The target was a DUF3764 domain-containing protein from Synechococcales.

Target sequence: MLLTEVVTLSISNNWDEWVQIFDSKETSELHDRYAMQVLFRGVSPKDPKQVVVIIQAPEGATEQFLRDNREYVESNGAVMDSVNTSIWIG

Starting minibinder sequence: SELYERAMRIALSLEDVVEDPEEYIRRLGELIELLKELGIPADRLAFLEEWRAEHPERAENPEARKENGPFSPQALRIRAAYAVRILRRHQQ

Co-folded model of the target and the binder:
Amino acid sequence: MLLTEVVTLSISNNWDEWVQIFDSKETSELHDRYAMQVLFRGVSPKDPKQVVVIIQAPEGATEQFLRDNREYVESNGAVMDSVNTSIWIG
Amino acid sequence: SELYERAMRIALSLEDVVEDPEEYIRRLGELIELLKELGIPADRLAFLEEWRAEHPERAENPEARKENGPFSPQALRIRAAYAVRILRRHQQ
């Protein structure tokens, strides 16, 4: 069953740098290995260090992706202590 | 095609056996052979074969089946979803 996950996090770099890597082929292939489909990515207009990602993925897939690829995600500026996930079904 | 339909049927069935790693791996092996016949690129097959190659004699390994291990039901469920995705992309 595919779930929709709303993920918010703080970044230590900036939106332009973060989104370039987030949209990269390398990141897309990693997401694909976890059956993750990105539905939306954005930045807060009131806090340029706060980003949101909306993902459709199997239960536990996003969590496993972050666990397996922590160093990669941190290298792109993710502040892992800031990651917050809410799970939704349609 | 008949080959595609058979491959998709097996891929969809993987979710049904996530609590039985030996049966899961048997079905995954059959699926990989069908994917080769369908012409799926080697780099996508290598990812699935990496899982299979690690584990037929290790399916009973308790550490491999622990939460977040490579044979946990969650890991097998994620891999099943991946197999369905590559089949759907091939059809297009």
């Amino acid at each position: 069953m595919l779930l929709t996950e709303v993920v918010t996090l703080s970044i230590s770099n900036n939106w332009d740098e973060w989104v370039q890597i987030f949209d990269s082929k390398e990141t897309s292939e990693l997401h694909d290995r976890y059956a993750m489909q990105v539905l939306f990515r954005g930045v807060s207009p009131k806090d340029p260090k706060q980003v949101v990602v909306i993902i459709q993925a199997p239960e536990g897939a996003t969590e496993q992706f972050l666990r397996d690829n922590r160093e990669y995600v941190e290298s792109n500026g993710a502040v892992m202590d800031s990651v917050n996930t809410s799970i939704w079904i349609g | 095609s008949e080959l595609y339909e058979r491959a998709m049927r097996i891929a969809l069935s993987l979710e049904d056996v996530v609590e039985d790693p030996e049966e899961y791996i048997r079905r995954l092996g059959e699926l990989i052979e069908l994917l080769k016949e369908l012409g799926i690129p080697a780099d996508r097959l290598a990812f699935l074969e990496e899982w299979r190659a690690e584990h037929p004699e290790r399916a009973e390994n308790p550490e491999a089946r622990k939460e977040n291990g490579p044979f946990s039901p969650q890991a097998l469920r994620i891999r099943a979803a991946y197999a369905v995705r590559i089949l759907r992309r091939h059809q297009q």

However plausible, the structures and binding effects here were all computed, not measured.

Round 1 combined Asn68→Lys, in a binder loop, with Arg79→Trp, in helix 4, and the model rated the variant less likely to bind than the starting template. Asn68 had hydrogen-bonded to the target's Arg67 and rested against it, whereas Arg79 had only grazed the target's Arg33. The variant could not be placed reliably on the target. A lysine beside Arg67 may have brought like charges together, but the tryptophan could also have been responsible. Neither substitution was kept.

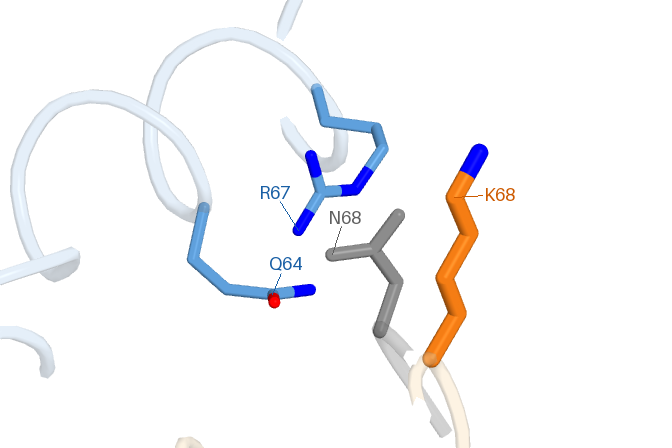
Asn68→Lys near the target's Gln64 and Arg67, with the old side chain in gray, the new one in orange and target residues in blue. In every panel, a dashed line is a polar contact in that particular model; some don't hold up in repeat predictions, and the text doesn't count them.

Round 2 tried Ala81→Tyr in helix 4, which left the modelled likelihood of binding about the same. The small alanine had made only glancing contact with the target's Ala35 and Pro58. Tyrosine offered more reach, but without a dependable structure there was no telling what its ring did. The template kept alanine.

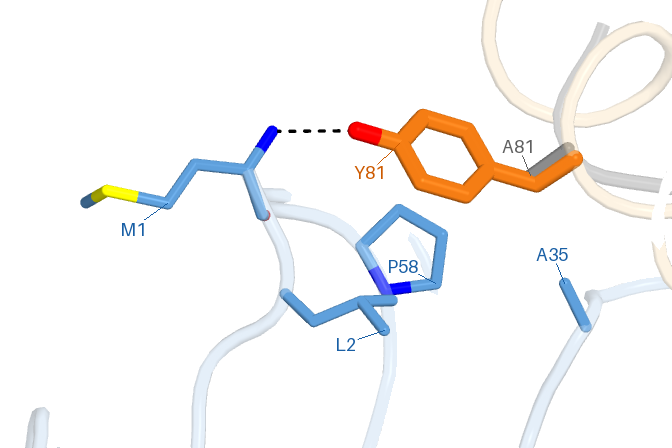
Ala81→Tyr with the target's Met1, Leu2, Ala35 and Pro58.

In round 3, Arg89→Ile, near the end of helix 4, made binding less likely by the model. Arg89 had formed a salt bridge with the target's Asp32, something a short hydrocarbon side chain cannot do. The variant's position on the target was uncertain, but the missing charge pair was a reasonable explanation, and the arginine stayed.

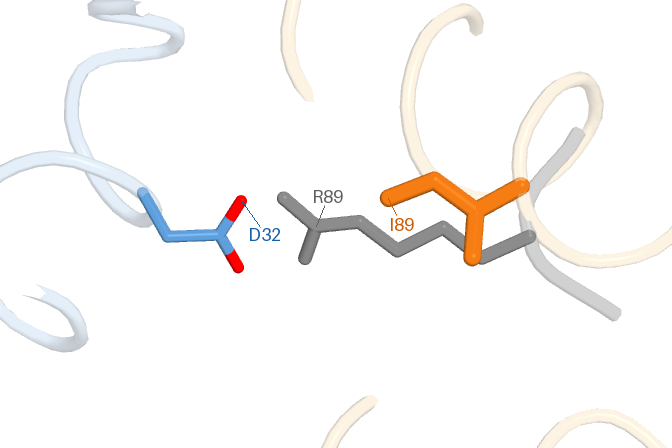
Arg89→Ile beside the target's Asp32.

Round 4 paired Gly29→Ser in helix 2 with Ile78→Phe in helix 4, giving a design predicted to be less likely to bind. Gly29 had no consistent contact with the target, while Ile78 had nestled against the target's Tyr34, Ala61 and Gln64. A phenyl ring may have been too bulky there, although no trustworthy complex emerged and an effect of the serine could not be excluded. Both were dropped.

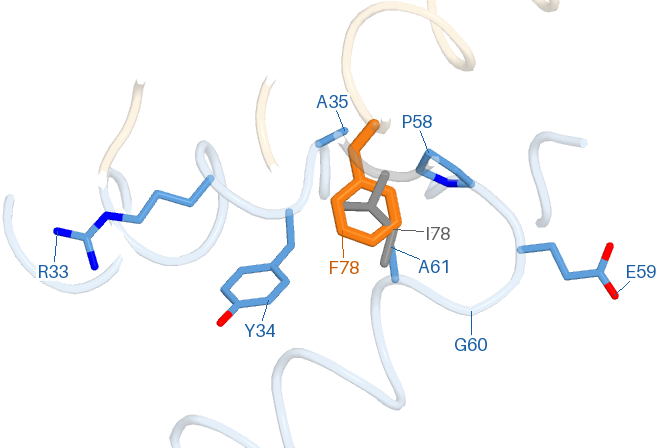
Ile78→Phe among target residues including Tyr34, Pro58, Gly60 and Ala61.

Round 5 made the single substitution Ile78→Leu, and the model judged binding less likely. Leucine matches isoleucine in size and is similarly hydrophobic, but it branches one carbon farther from the backbone. This suggested that the target surface formed by Tyr34, Ala61 and Gln64 was sensitive to side-chain shape, though the leucine's own contacts could not be established. Ile78 remained.

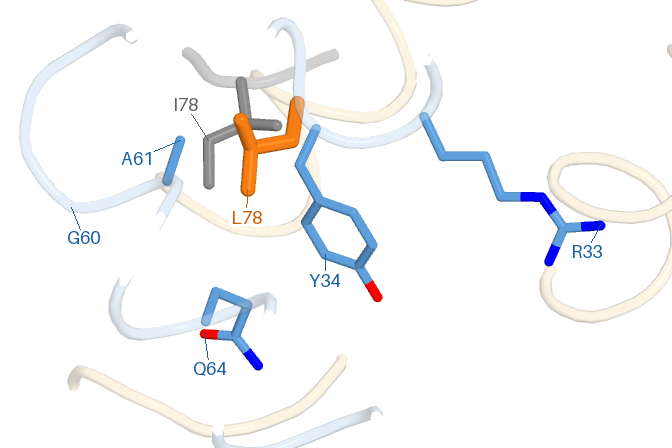
Ile78→Leu with nearby target residues, including Tyr34, Ala61 and Gln64.

In round 6, Asn68→Ser in the loop and Tyr82→Trp in helix 4 together lowered the predicted chance of binding. Tyr82 had lain against the target's Asp32 and Arg33, and Asn68 had supplied the hydrogen bond to the target's Arg67. Serine might have been too short for that bond, or the indole too large for the tyrosine's place. With no reliable placement of the variant, the cause stayed open, and the template was unchanged.

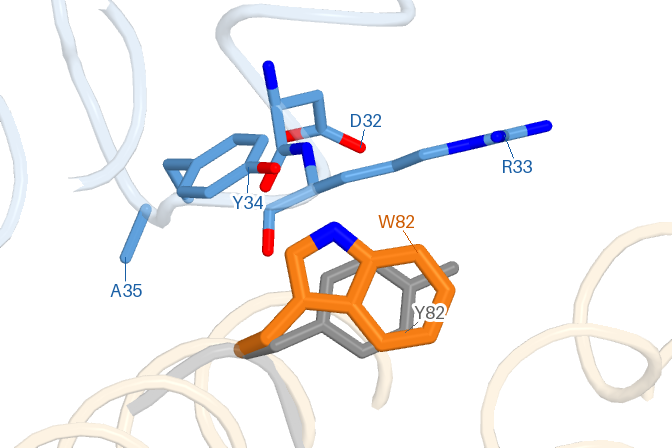
Tyr82→Trp, with the variant superimposed on the template's pose, beside the target's Asp32, Arg33, Tyr34 and Ala35.

Round 7 introduced Arg44→Ala in helix 3 along with Tyr82→Arg. By the model, this design was less likely to bind, and it was set aside. Alanine removed the charge behind Arg44's salt bridge to the target's Asp32, while the other substitution took an aromatic ring away from the target's Asp32 and Arg33. The new arginine could in principle have paired with Asp32, but no convincing complex appeared, so moving the positive charge apparently did not cover the losses.

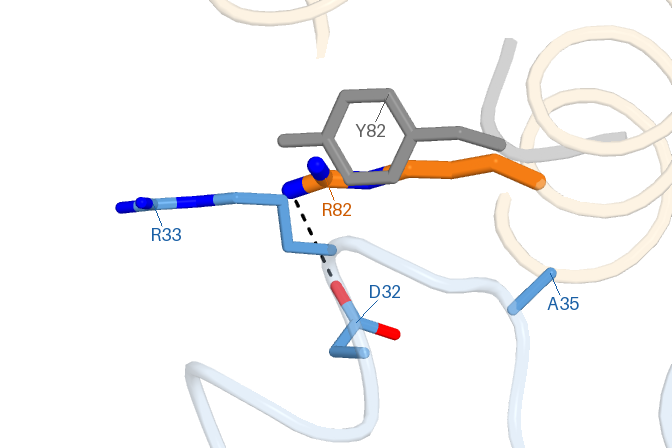
Tyr82→Arg next to the target's Asp32, Arg33 and Ala35.

Round 8 tested Gln74→Thr in helix 4, and the model found the result more likely to bind. Both residues sat against the target's Gly60. Glycine has no side chain and lets a partner approach the backbone closely, which may have suited the compact threonine. Two contacts also appeared elsewhere: the binder's Glu15, in helix 1, hydrogen-bonded to the backbone of the target's Met1, and the binder's Arg77 settled against the target's Pro58. The benefit may therefore have come from how the whole binder was seated. This variant became the template.

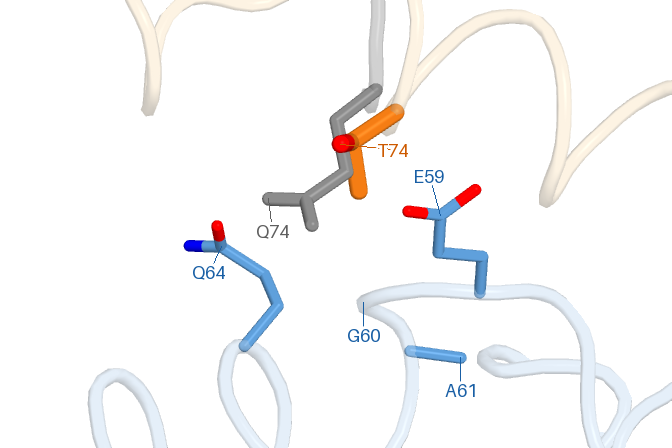
Gln74→Thr with the target's Glu59, Gly60, Ala61 and Gln64.

Round 9 combined Asn68→Gln with Tyr82→Asn, and binding became less likely in the prediction. In the template, Asn68 still hydrogen-bonded to the target's Arg67 and Tyr82 leaned on the target's Asp32. Glutamine would hold its amide one carbon farther out, and asparagine would cover much less surface than a tyrosine ring. Either could have mattered, as the model settled on no clear arrangement. Neither was carried forward.

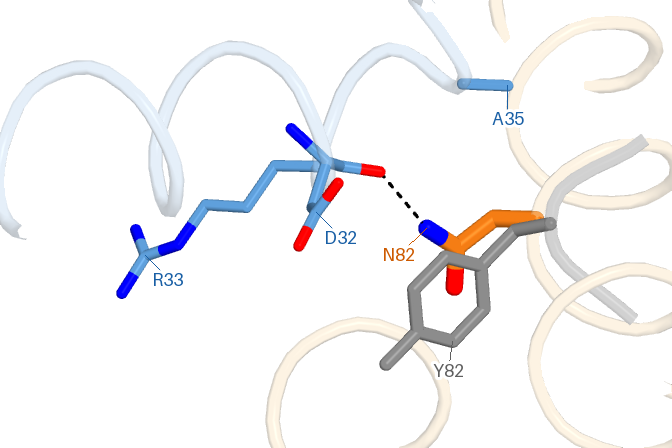
Tyr82→Asn near the target's Asp32, Arg33 and Ala35.

In round 10, Asn68→Trp produced a design that was more likely to bind, by the model. Asparagine had engaged only the target's Arg67. Tryptophan gave up that hydrogen bond but spread across the target's Gly60, Glu63, Gln64 and Arg67, and a backbone hydrogen bond to Gln64 formed as well. Long polar side chains have hydrocarbon stems on which an indole can rest, and the broader contact probably outweighed the lost bond. Trp68 entered the template.

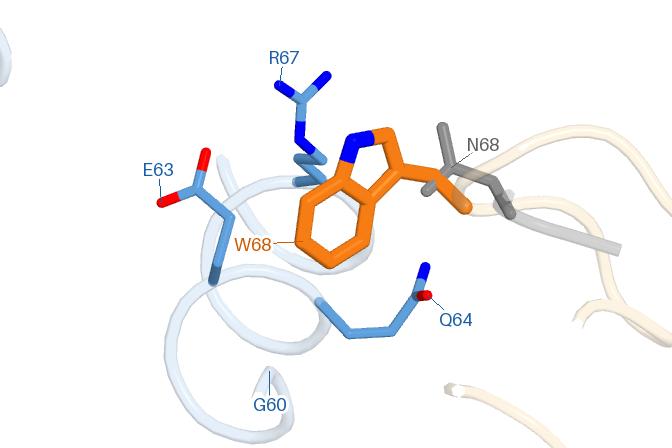
Asn68→Trp alongside the target's Gly60, Glu63, Gln64 and Arg67.

Round 11 brought together Phe47→Asp in helix 3 and Arg85→Asn in helix 4, and the predicted likelihood of binding rose. Phe47 had rested on the target's Arg33, and aspartate kept that contact while adding a salt bridge. Arg85 had formed a salt bridge with the target's Asp32 and pressed against its Ala35, whereas Asn85 merely brushed Ala35. The binder's Arg77 also lost its hold on the target's Pro58. The new charge pair may have paid for these losses, particularly with the binder's Arg44 and Arg89 still available to Asp32, but neither substitution was tested alone. Both joined the template.

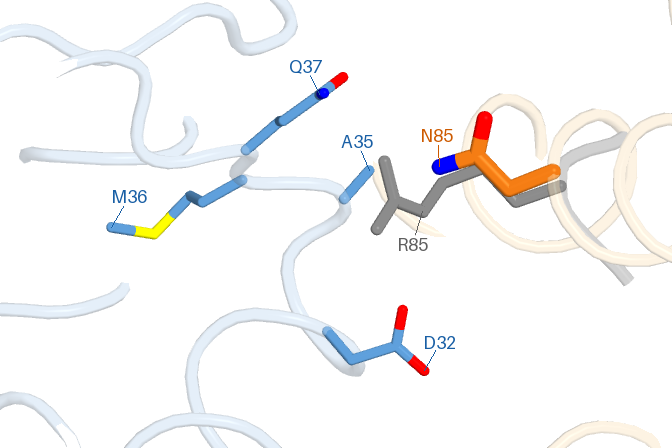
Arg85→Asn with the target's Asp32, Ala35, Met36 and Gln37.

Round 12 tried Arg77→His in helix 4, which the model considered less likely to bind. At this stage the arginine only skimmed the target's Glu59, and histidine made similarly faint contact with the target's Met1, Pro58 and Glu59. These contacts did not explain the decline. Arg77 was retained.

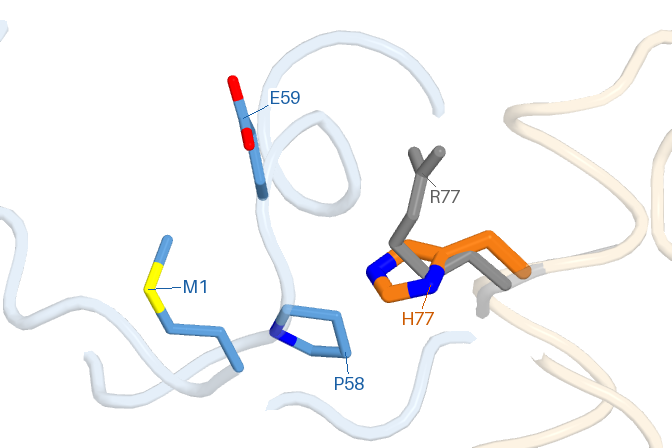
Arg77→His near the target's Met1, Pro58 and Glu59.

In round 13, the reversal Trp68→Asn reduced the modelled chance of binding. Asparagine recovered its hydrogen bond to the target's Arg67 and stayed against that residue, but it lost the contacts with the target's Gly60, Glu63 and Gln64. This supported the idea that broad coverage was worth more here than that polar bond, and the template kept tryptophan.

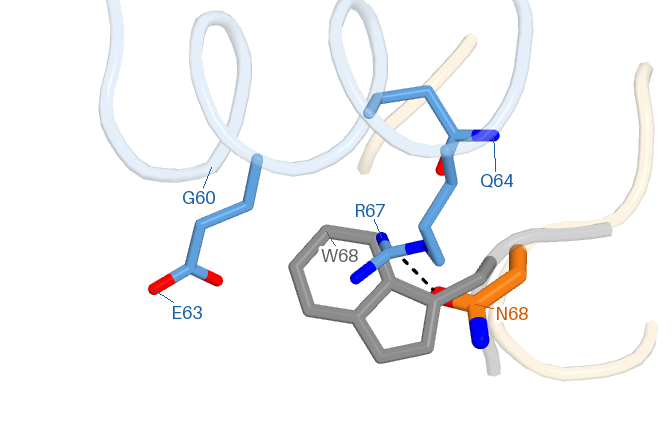
Trp68→Asn beside the target's Gly60, Glu63, Gln64 and Arg67.

Round 14 tested Trp68→Gln, and this variant was far less likely to bind, by the model. Glutamine preserved the backbone hydrogen bond to the target's Gln64 and the contact with its Arg67, but not the packing across Gly60, Glu63 and Gln64. The backbone bond therefore seemed insufficient without the ring, although the contacts left it unclear why glutamine cost more than asparagine. Trp68 stayed.

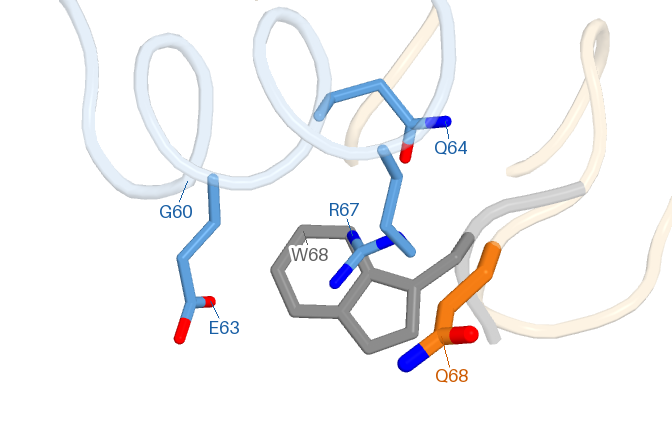
Trp68→Gln with the target's Gly60, Glu63, Gln64 and Arg67.

Round 15 applied Ala81→Tyr to the current template, and the model rated binding more likely. Alanine had been lying against the target's Pro58 alone. Tyrosine kept that contact, extended to the target's Met1 and Leu2, and hydrogen-bonded to the Met1 backbone. Meanwhile, the binder's Arg77 returned to Pro58 and gained a hydrogen bond to the backbone of the target's Glu59. The same substitution had made no clear difference in round 2, so the intervening changes had perhaps positioned helix 4 where the ring could be useful. Tyr81 was adopted.

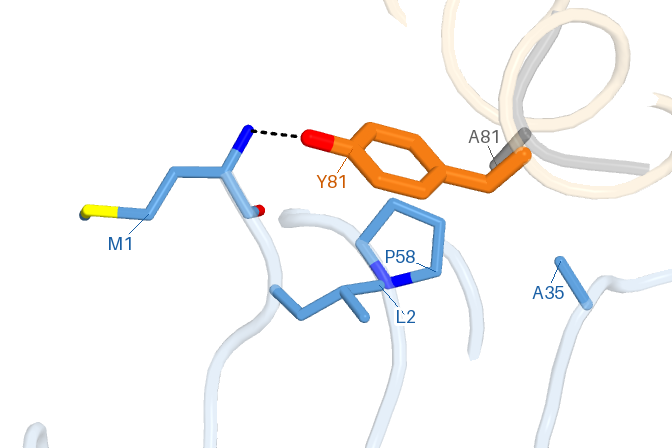
Ala81→Tyr beside the target's Met1, Leu2, Ala35 and Pro58.

In round 16, Thr74→Glu made predicted binding far less likely. Threonine had sat against the target's Gly60, but glutamate found no lasting contact, and the binder's Arg77 slipped off the target's Pro58. As with the original glutamine, a longer side chain may have fitted this close approach poorly. Its negative charge may also have been repelled by the target's Glu59 and Glu63. The template kept Thr74.

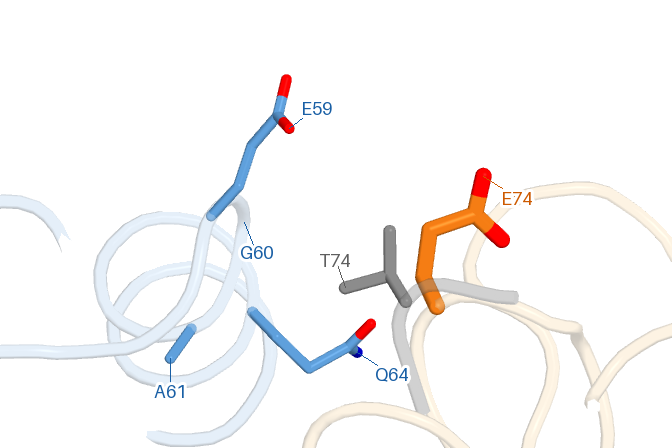
Thr74→Glu near the target's Glu59, Gly60, Ala61 and Gln64.

Round 17 tried Tyr81→Val, and the model's likelihood of binding fell sharply. Valine still made hydrophobic contact, with the target's Leu2, Ala35 and Pro58, but lost both the packing against the target's Met1 and the hydrogen bond to its backbone. Like alanine, it was probably too short to reach that end of the target chain. The substitution was discarded.

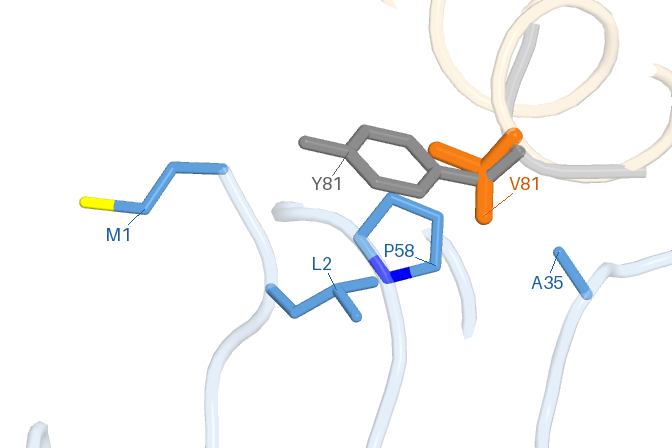
Tyr81→Val with the target's Met1, Leu2, Ala35 and Pro58.

The best design overall was the template from round 15, carrying Phe47→Asp, Asn68→Trp, Gln74→Thr, Ala81→Tyr and Arg85→Asn. By the model, it was far more likely to bind than the starting design, and its interface was predicted with confidence.

Final sequence: SELYERAMRIALSLEDVVEDPEEYIRRLGELIELLKELGIPADRLADLEEWRAEHPERAENPEARKEWGPFSPTALRIRAYYAVNILRRHQQ

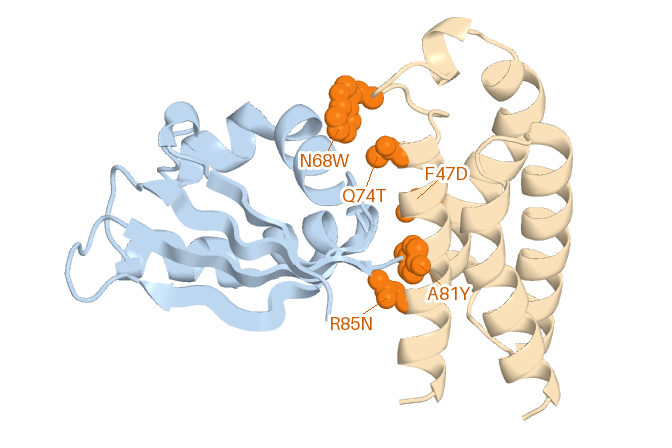
The whole final complex, with the target in pale blue, the binder in pale orange and the side chains that differ from the start as orange spheres.

For this target, the predictions favored complementary charges around its Asp32 and Arg33. The binder's Arg44 and Arg89 paired with the former, Asp47 paired with the latter, and Tyr82 lay against both. Of these binder positions, only 89 was tested alone, and the gain with Asp47 came together with Asn85. The predictions also favored two large aromatic residues on the binder: Trp68 across the target's Gly60, Glu63, Gln64 and Arg67, and, once the other substitutions were present, Tyr81 against the target's Met1, Leu2 and Pro58. They preferred a compact Thr74 over the target's Gly60 and the β-branched Ile78 against its Tyr34, Ala61 and Gln64, while the binder's Glu15 and Arg77 hydrogen-bonded to the target backbone at Met1 and Glu59, respectively. The binder changes to avoid, by the model, were smaller polar residues in place of Trp68, glutamate at 74, histidine at 77, even the similar leucine at 78, a short side chain at 81 and isoleucine at 89. Every paired substitution that replaced Arg44 or Tyr82 was disfavored as well.